Student: A phenylalanine on one of the target's helices meets aromatic rings from two loops of a nanobody. The target is a DUF424 family protein from a Candidatus Woesearchaeota archaeon.

Target sequence: MFYYKIHESHAGYLIAACDKSICGKTLKSKGLEFHVNPRFYKDKTASPTQMKKLLQIASSANLIGKDVVQLAVDLGLIDKENVIKIQGIPHAQVVVVQL

Starting nanobody: EVQLVESGGGLVQAGGFLRLSCELRGSIDDFDALAWFRQAPGKEREFVAGMNYDTYYAEFVKGRFTISRDNAKSTVYLQMSSLKPEDTAIYFCARDEFGTVYSLASYYQYWGRGTQVTVSS

Co-folded model of the target and the binder:
Amino acid sequence: MFYYKIHESHAGYLIAACDKSICGKTLKSKGLEFHVNPRFYKDKTASPTQMKKLLQIASSANLIGKDVVQLAVDLGLIDKENVIKIQGIPHAQVVVVQL
Amino acid sequence: EVQLVESGGGLVQAGGFLRLSCELRGSIDDFDALAWFRQAPGKEREFVAGMNYDTYYAEFVKGRFTISRDNAKSTVYLQMSSLKPEDTAIYFCARDEFGTVYSLASYYQYWGRGTQVTVSS
């Protein structure tokens, strides 16, 4: 299960999504604090099936969490080489290219 | 197309104050991550301060600088106080359109051209 929030942006819709278990936590890495801010990530919940559909219609996404990032990798939305780790937690940014 | 234009740099005595501005040409979203970096001669760009819904500061800042934004004016600010000669650098603003503040310059998509800050002893 995931939390997500849809943000209207200049380029369409940005989906901010996180694994439910890490929402509200502050992750620390060398030189960076990353707050999984509910104000940015938490509005609604989604199952894996629902999240797949959301990510396929988004203009872009900001993802934090092992499971939500893996789901985007499995959909071919992210190159694994572009996933970064923050305190061991995967983070990725996605641009949905029109096919 | 987003353009970032810094201003407010200059020469200031140690212990002095300076306010940097970065105007974003185009619209900024309230979730945009906005950051200040600096680069001294012969050094890499280093993170100074950044904000999205949270604010973040490099440890060397130690409460001397404050980042803020005015979305109505599409402008981000860096209020600098207690300036030291080691703060001498070109200051750049940067934007991440996906809403994350990163400490590494390579992760930002949009950059200004920079404004020079020189702190004399």

How should I read this interface?

Tutor: That residue is target F40. The binder's CDR1 lies along target H7 to H10, CDR2 along E33 to F40, and CDR3 across strands bearing L32, N62, I84 and Q93. Numbering is sequential along each chain, with no antibody scheme. Every structure and outcome here is computed, and nothing is measured. Each candidate changes the binder, starting from the baseline, the best design so far.

Student: Binder S27 touches target H10, D54 hydrogen-bonds to target H35 and N37, T100 meets target F34 and N62, and V101 grazes target L32. Going by predicted binding, would I regret ordering S27G, D54S, T100L and V101T?

Tutor: Probably; predicted binding gets far worse. The model settles on no reliable placement, so there are no new contacts to read. Removing several hydrogen-bonding side chains together may be the cause.

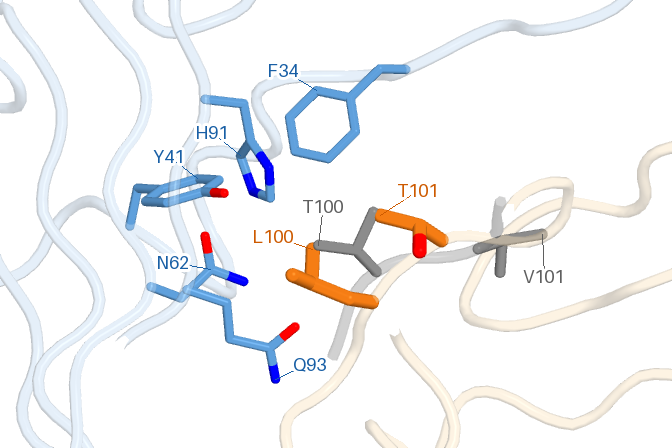
T100L and V101T near target F34, N62 and Q93, with old side chains gray, new ones orange and target residues blue. These views use one predicted model apiece and draw its polar contacts as dashes; the discussion ignores those that don't recur across predictions.

Student: Binder F31 rests against target H7, S9, L14 and F40, and Y53 against target R39 and F40. After F31Y and Y53F, how well should it bind?

Tutor: Better than before, the model says, so both enter the baseline. Each ring keeps its partners, and the contacts don't explain the gain. A hydroxyl may simply suit position 31 more than 53.

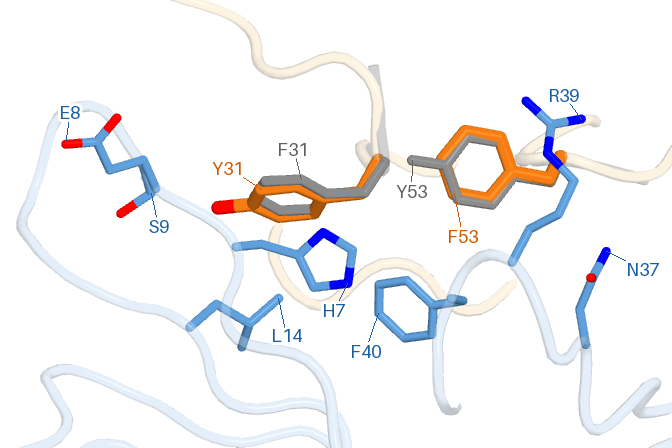
F31Y and Y53F beside target H7, L14, R39 and F40.

Student: Binder D29 meets target S9 and H10, while Y102 touches target L32 and hydrogen-bonds to H91 and Q93. True or false: D29F with Y102I is predicted to bind less tightly than the baseline.

Tutor: False; predicted binding is roughly equal, and the baseline stays. F29 lies against target S9 and H10, and I102 against L32. Binder T100 picks up target H91 and Q93, perhaps compensating for the missing tyrosine.

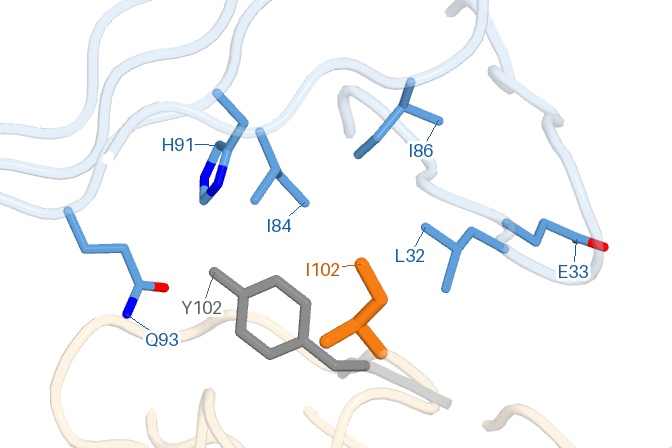
Y102I among target L32, H91 and Q93.

Student: Binder S27 touches target H10 and Y56 target E33, while D96 hydrogen-bonds to target Q93 and S103 to the target's G31 backbone. Would S27Y, Y56L, D96P and S103L strengthen the modelled grip?

Tutor: No, the predicted grip weakens sharply, and no dependable complex emerges. Proline cannot supply the aspartate's hydrogen bond and might distort CDR3, though any of these changes could contribute.

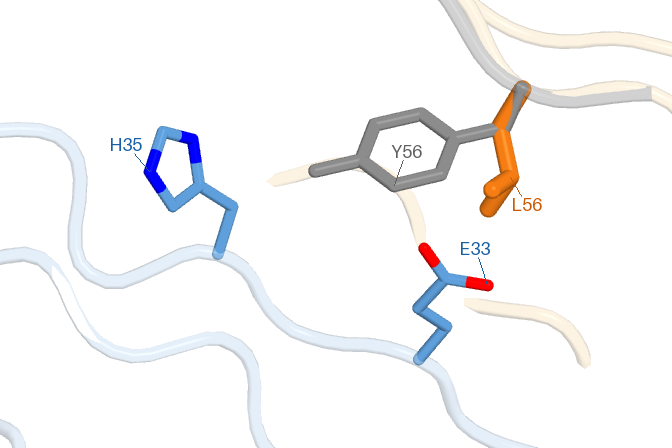
Y56L, overlaid on the baseline's pose, near target E33 and H35.

Student: Binder D29 meets target S9 and H10, Y56 rests on target E33, V101 grazes that residue, and Y107 touches target L32 and I84. Is predicted binding preserved with D29F, Y56Q, V101L and Y107R?

Tutor: Preserved and improved in the prediction, so all four carry forward. F29 spreads over target E8, S9 and H10. Q56 touches target L32 and E33, hydrogen-bonding to the latter's backbone. L101 grazes target L32, R107 keeps I84, and binder Y31 gains a bond to the target's E8 backbone. The added backbone bonds may help, but no single change earns the credit.

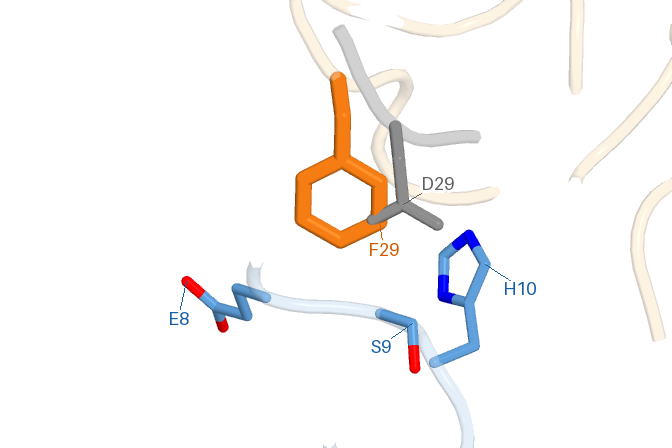
D29F alongside target E8, S9 and H10.

Student: Binder S27 and F29 contact the target's E8 to H10 stretch, F53 covers target R39 and F40, and D96 bonds to target Q93. Should S27A, F29D, F53N and D96H bind better or worse than the baseline?

Tutor: Far worse, by prediction, with the binder's position uncertain. Losing two rings and the aspartate plausibly undermines all three loops at once.

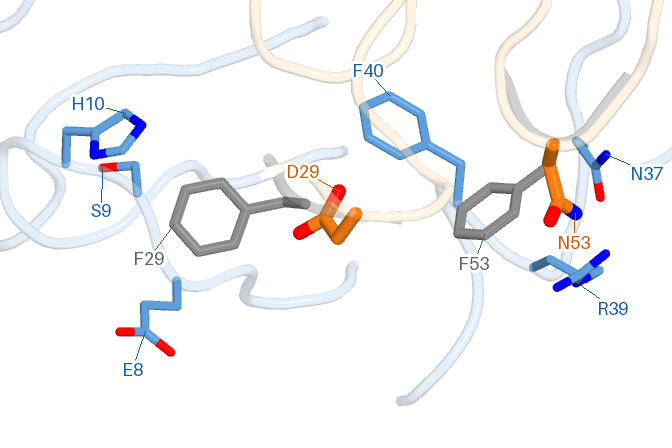
F29D and F53N, overlaid on the baseline's pose, near target H10, R39 and F40.

Student: Binder F53 sits on target R39 and F40, and R107 on target I84. Are F53Y and R107P changes I'd regret ordering?

Tutor: Probably; computed binding drops steeply. Y53 keeps the same partners, but P107 makes no lasting contact, and binder Q56 stops resting against target L32 and E33. Proline may reshape CDR3, although the restored hydroxyl could also matter.

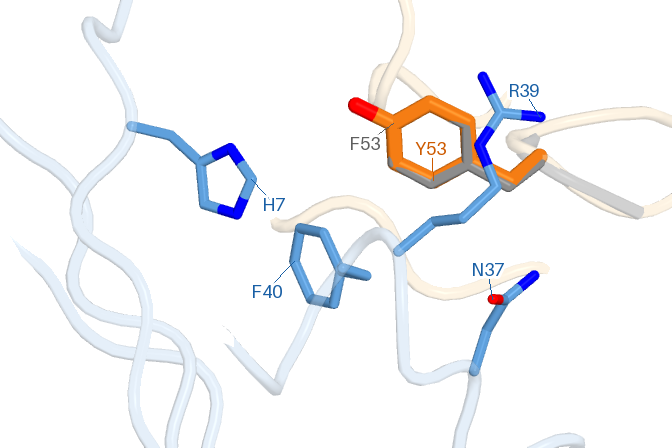
F53Y beside target N37, R39 and F40.

Student: Binder Y31 touches target H7, L14 and F40 and bonds to the E8 backbone; D54 bonds to target H35 and N37. After Y31Q and D54L, how well should it bind?

Tutor: Much less well, in a prediction that yields no trustworthy arrangement. Glutamine lacks the broad ring and leucine cannot make those side-chain hydrogen bonds, so two anchors may go together.

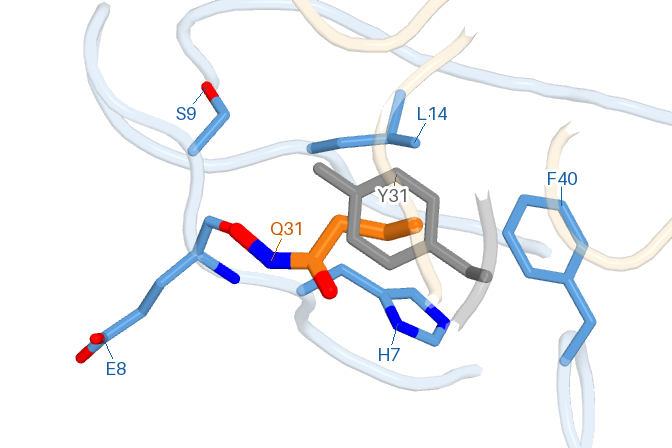
Y31Q among target H7, E8, L14 and F40.

Student: Binder G99 only brushes target F40 and N62, while S103 touches target L32 and bonds to the K30 backbone. True or false: G99Y with S103F is expected to bind less tightly.

Tutor: True, far less tightly in the model. Y99 reaches target F34, H35, F40, Y41 and N62, and F103 meets L32 and I86. Yet binder D96 loses target Q93, and T100 loses F34 and N62. The added bulk seems to displace interactions worth more than those it creates.

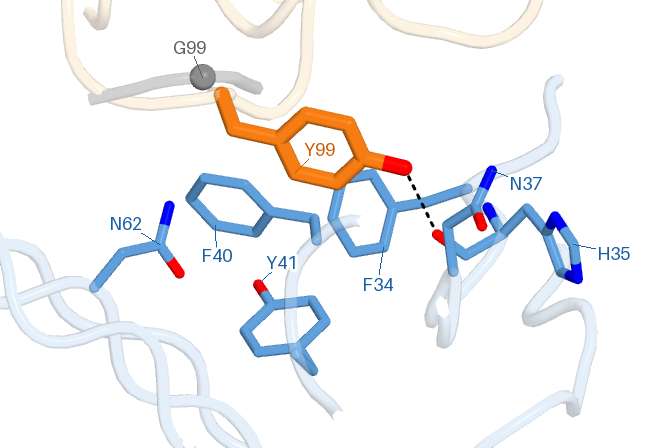
G99Y among target F34, H35, F40, Y41 and N62.

Student: Binder Y31 sits against target H7, L14 and F40, and D96 bonds to target Q93. Would Y31L and D96H strengthen the predicted grip?

Tutor: No, the modelled grip is much weaker, with no clear docking. Leucine may fit this patch less well than a flat ring, or histidine may fail to replace the aspartate.

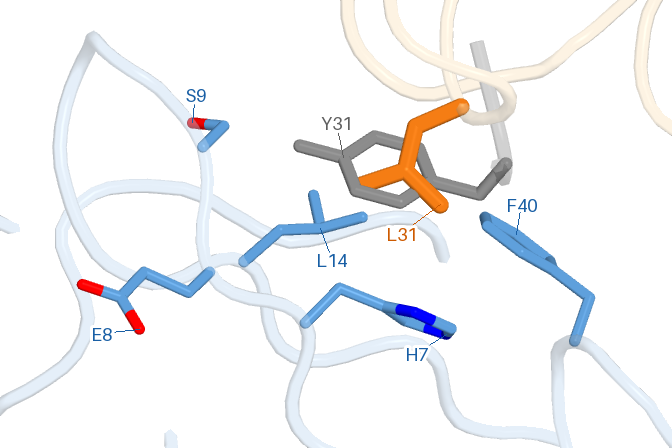
Y31L near target H7, L14 and F40.

Student: Binder E97 grazes target L14, and T100 touches target F34 while hydrogen-bonding to N62. Is computed binding preserved with E97G and T100V?

Tutor: No, it's predicted to fall greatly. G97 still grazes target L14, and V100 keeps F34 without the N62 bond. Valine resembles threonine in shape, which suggests the hydroxyl matters, but glycine could also loosen the loop.

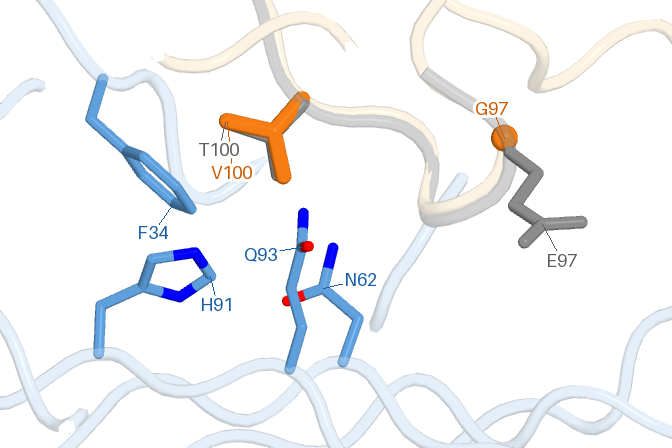
T100V and E97G with target F34, N62, H91 and Q93.

Student: Binder F53 covers target R39 and F40, and L101 brushes target L32. Would you expect F53T with L101V to bind better or worse?

Tutor: Much worse than the baseline, as modelled. T53 hydrogen-bonds to target N37, V101 has no stable partner, and binder D54 gains a salt bridge to target R39. These polar gains apparently cannot replace a ring against the helix, and CDR1 loses contacts too.

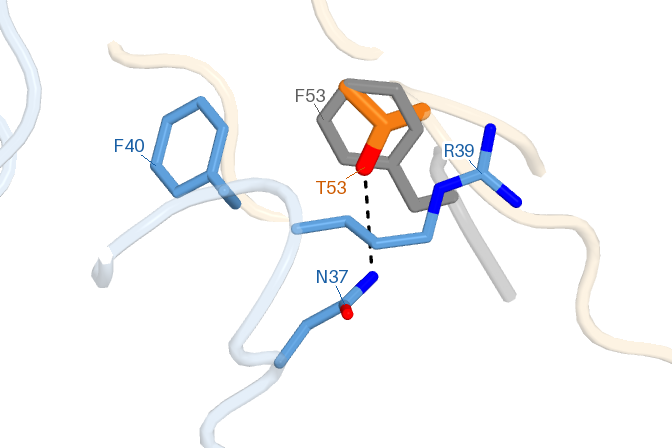
F53T beside target N37, R39 and F40.

Student: Binder F29 covers target E8 to H10, D54 bonds to target H35 and N37, G99 skims target F40 and N62, and L101 skims target L32. Would I regret ordering F29V, D54S, G99S and L101Y?

Tutor: Probably; expected binding is far poorer, and the complex is too uncertain to interpret. Serine may be too short to reproduce the aspartate's bonds, among other possible causes.

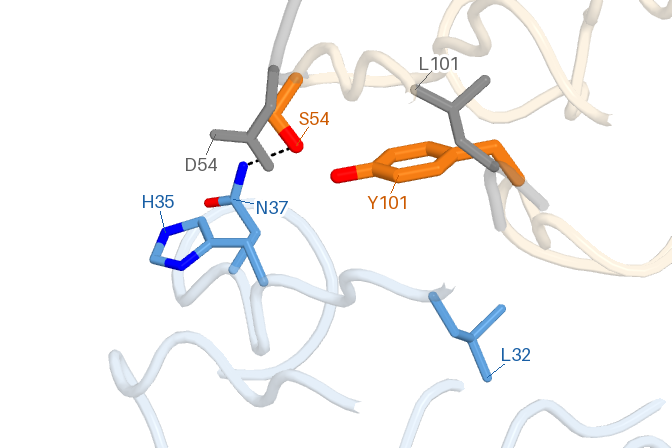
D54S and L101Y with target L32, H35 and N37.

Student: Binder F29 and F53 cover the target's H10 loop and F40 helix, Q56 holds target L32 and E33, and Y102 bonds to target H91 and Q93. After F29D, F53Y, Q56N and Y102F, how well should it bind?

Tutor: Far less well, the prediction says. D29 bonds to target H10, Y53 keeps R39 and F40, and F102 meets F34, I84, I86 and H91. N56 loses steady contact, perhaps through its shorter reach. That and the reduced packing at binder position 29 may contribute.

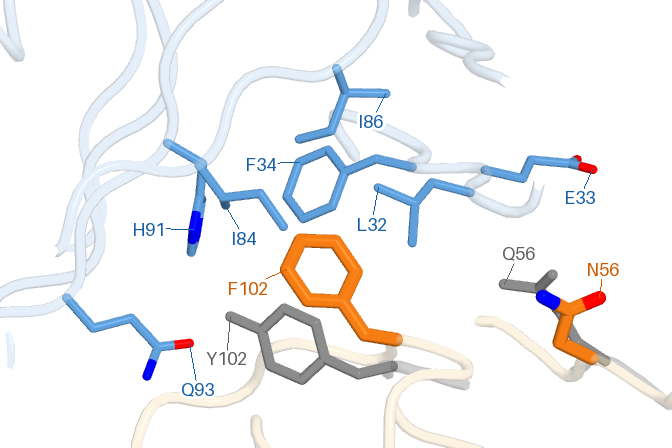
Y102F and Q56N with target E33, F34, I86 and H91.

Student: Binder F98 lies on target S60, Q93 and V95, with its backbone bonded to N62, and Y102 bonds to target H91 and Q93. True or false: F98T with Y102I is predicted to bind less tightly.

Tutor: False; it's predicted to bind more tightly and becomes the baseline. T98 keeps the backbone bond and touches target L14, while I102 meets target L32 and I86. Binder T100 takes over target H91 and Q93, and binder L104 gains target L32. Smaller side chains may let CDR3 settle differently, though neither change is tested alone.

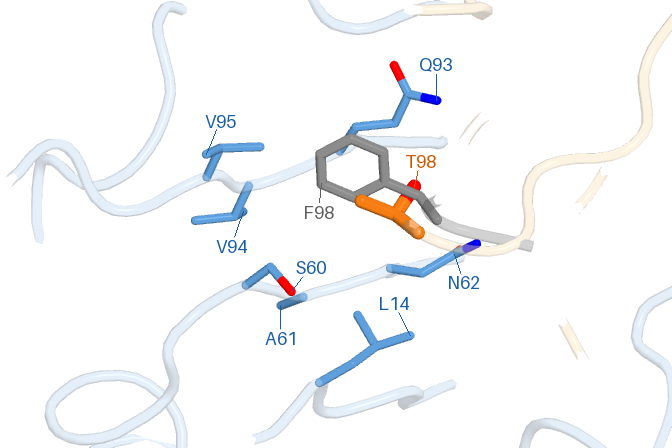
F98T among target L14, S60, N62, Q93 and V95.

Student: Binder Y31 contacts target H7, E8, L14 and F40, and I102 target L32 and I86. Binder R95 grazes target H10, and L101 target E33 and F34. Would Y31R, R95D, L101D and I102Y strengthen the computed grip?

Tutor: No, the predicted grip weakens greatly. R31 keeps target H7, L14 and the E8 backbone bond but loses F40. D95 has no steady partner, and D101 and Y102 only skim the surface. Lost hydrophobic packing is a plausible cause, as are the altered charges.

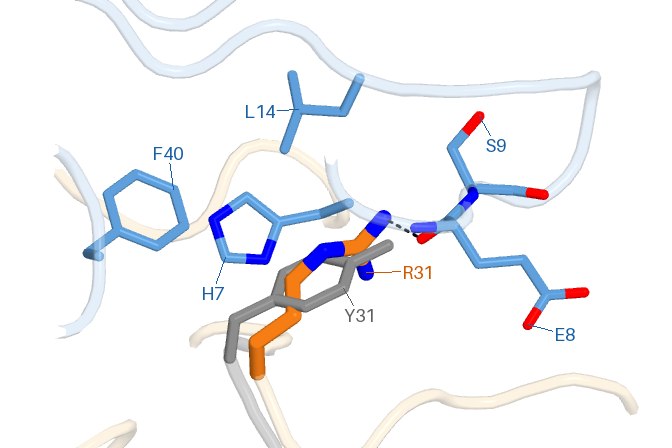
Y31R near target H7, E8, L14 and F40.

Student: Binder S27 bonds through its backbone to target H10, and L104 touches target L32 and I84. Is modelled binding preserved with S27N and L104I?

Tutor: Yes, essentially preserved in the prediction, so the baseline stands. N27 keeps the bond, which presumably needs no particular side chain. I104 retains target L32 and gives up I84.

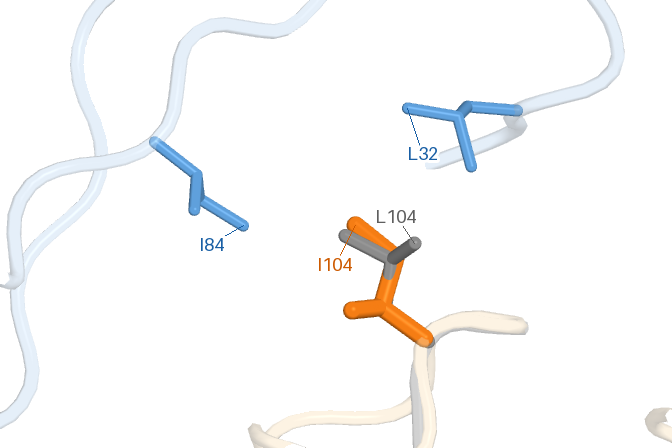
L104I beside target L32 and I84.

Student: Binder Y31 bonds to the target's E8 backbone and shares target F40 with F53, which also touches target R39. Should Y31F with F53D bind better or worse?

Tutor: Worse than the baseline, by prediction. F31 keeps its packing but lacks the hydrogen bond. D53 forms a salt bridge with target R39 and leaves F40, so the charge pair apparently doesn't repay the losses.

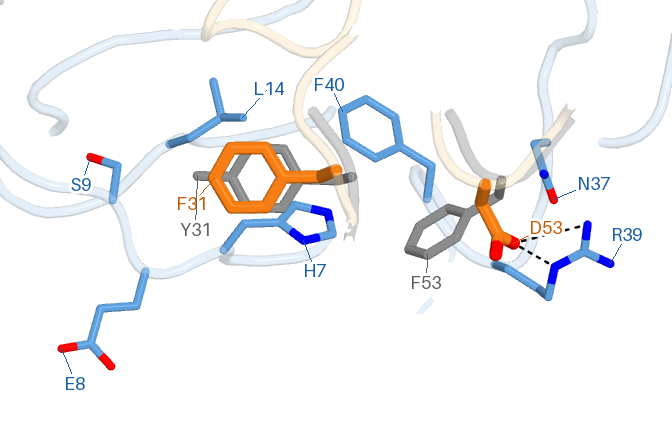
Y31F and F53D with target E8, L14, R39 and F40.

Student: Binder Y31 and F53 flank target F40, T98 contacts target L14 and N62, and T100 touches target H91 and bonds to N62 and Q93. Would I regret ordering Y31F, F53D, T98E and T100S?

Tutor: Probably; predicted binding is far worse, without a credible placement. The first two changes do less harm on their own, which implicates the CDR3 pair. Glutamate may fit poorly near target L14, or serine may miss threonine's methyl group.

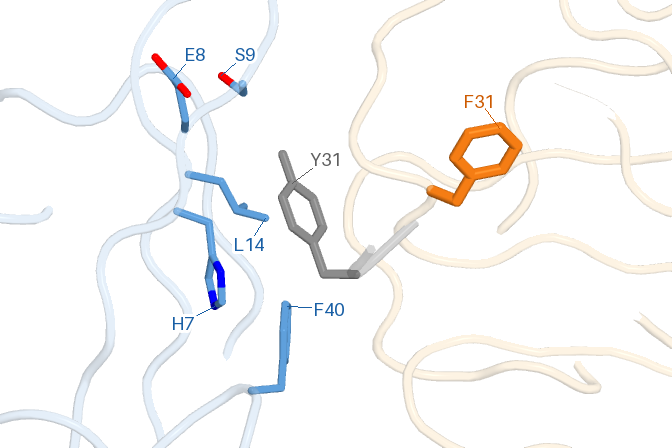
Y31F, overlaid on the baseline's pose, near target H7, E8, L14 and F40.

Student: Which design comes out best overall?

Tutor: The one carrying D29F, F31Y, Y53F, Y56Q, F98T, V101L, Y102I and Y107R. It is predicted to bind far better than the start, with a confidently modelled interface.

Its sequence: EVQLVESGGGLVQAGGFLRLSCELRGSIFDYDALAWFRQAPGKEREFVAGMNFDTQYAEFVKGRFTISRDNAKSTVYLQMSSLKPEDTAIYFCARDETGTLISLASRYQYWGRGTQVTVSS

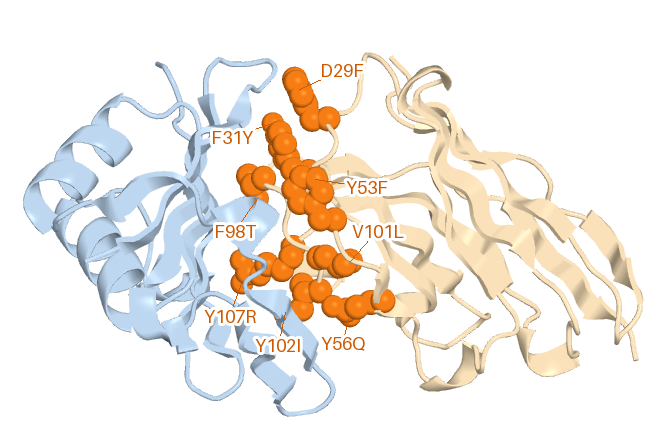
The final complex, with the target pale blue, the binder pale orange and side chains that differ from the start as orange spheres.

Student: So what does this target want from a binder?

Tutor: The changes come in groups, so each preference is an inference. The predictions favor aromatic rings around target F40: binder Y31, which also bonds to the target's E8 backbone, and binder F53. They also favor binder F29 along the target's H10 loop and Q56 reaching its E33 backbone.

For polar anchors, they favor keeping binder D54 at target H35 and N37, D96 at target Q93, and T100 between target N62 and Q93. Compact T98 suits CDR3 alongside aliphatic I102 and L104, which cover target L32, I84 and I86, while binder R107 reaches target N82, I84 and Q93.

The predictions discourage nonaromatic residues at binder positions 31 and 53, replacing the polar anchors, proline at 96 or 107, and bulky rings at 99 and 103 together, even when those rings add contacts.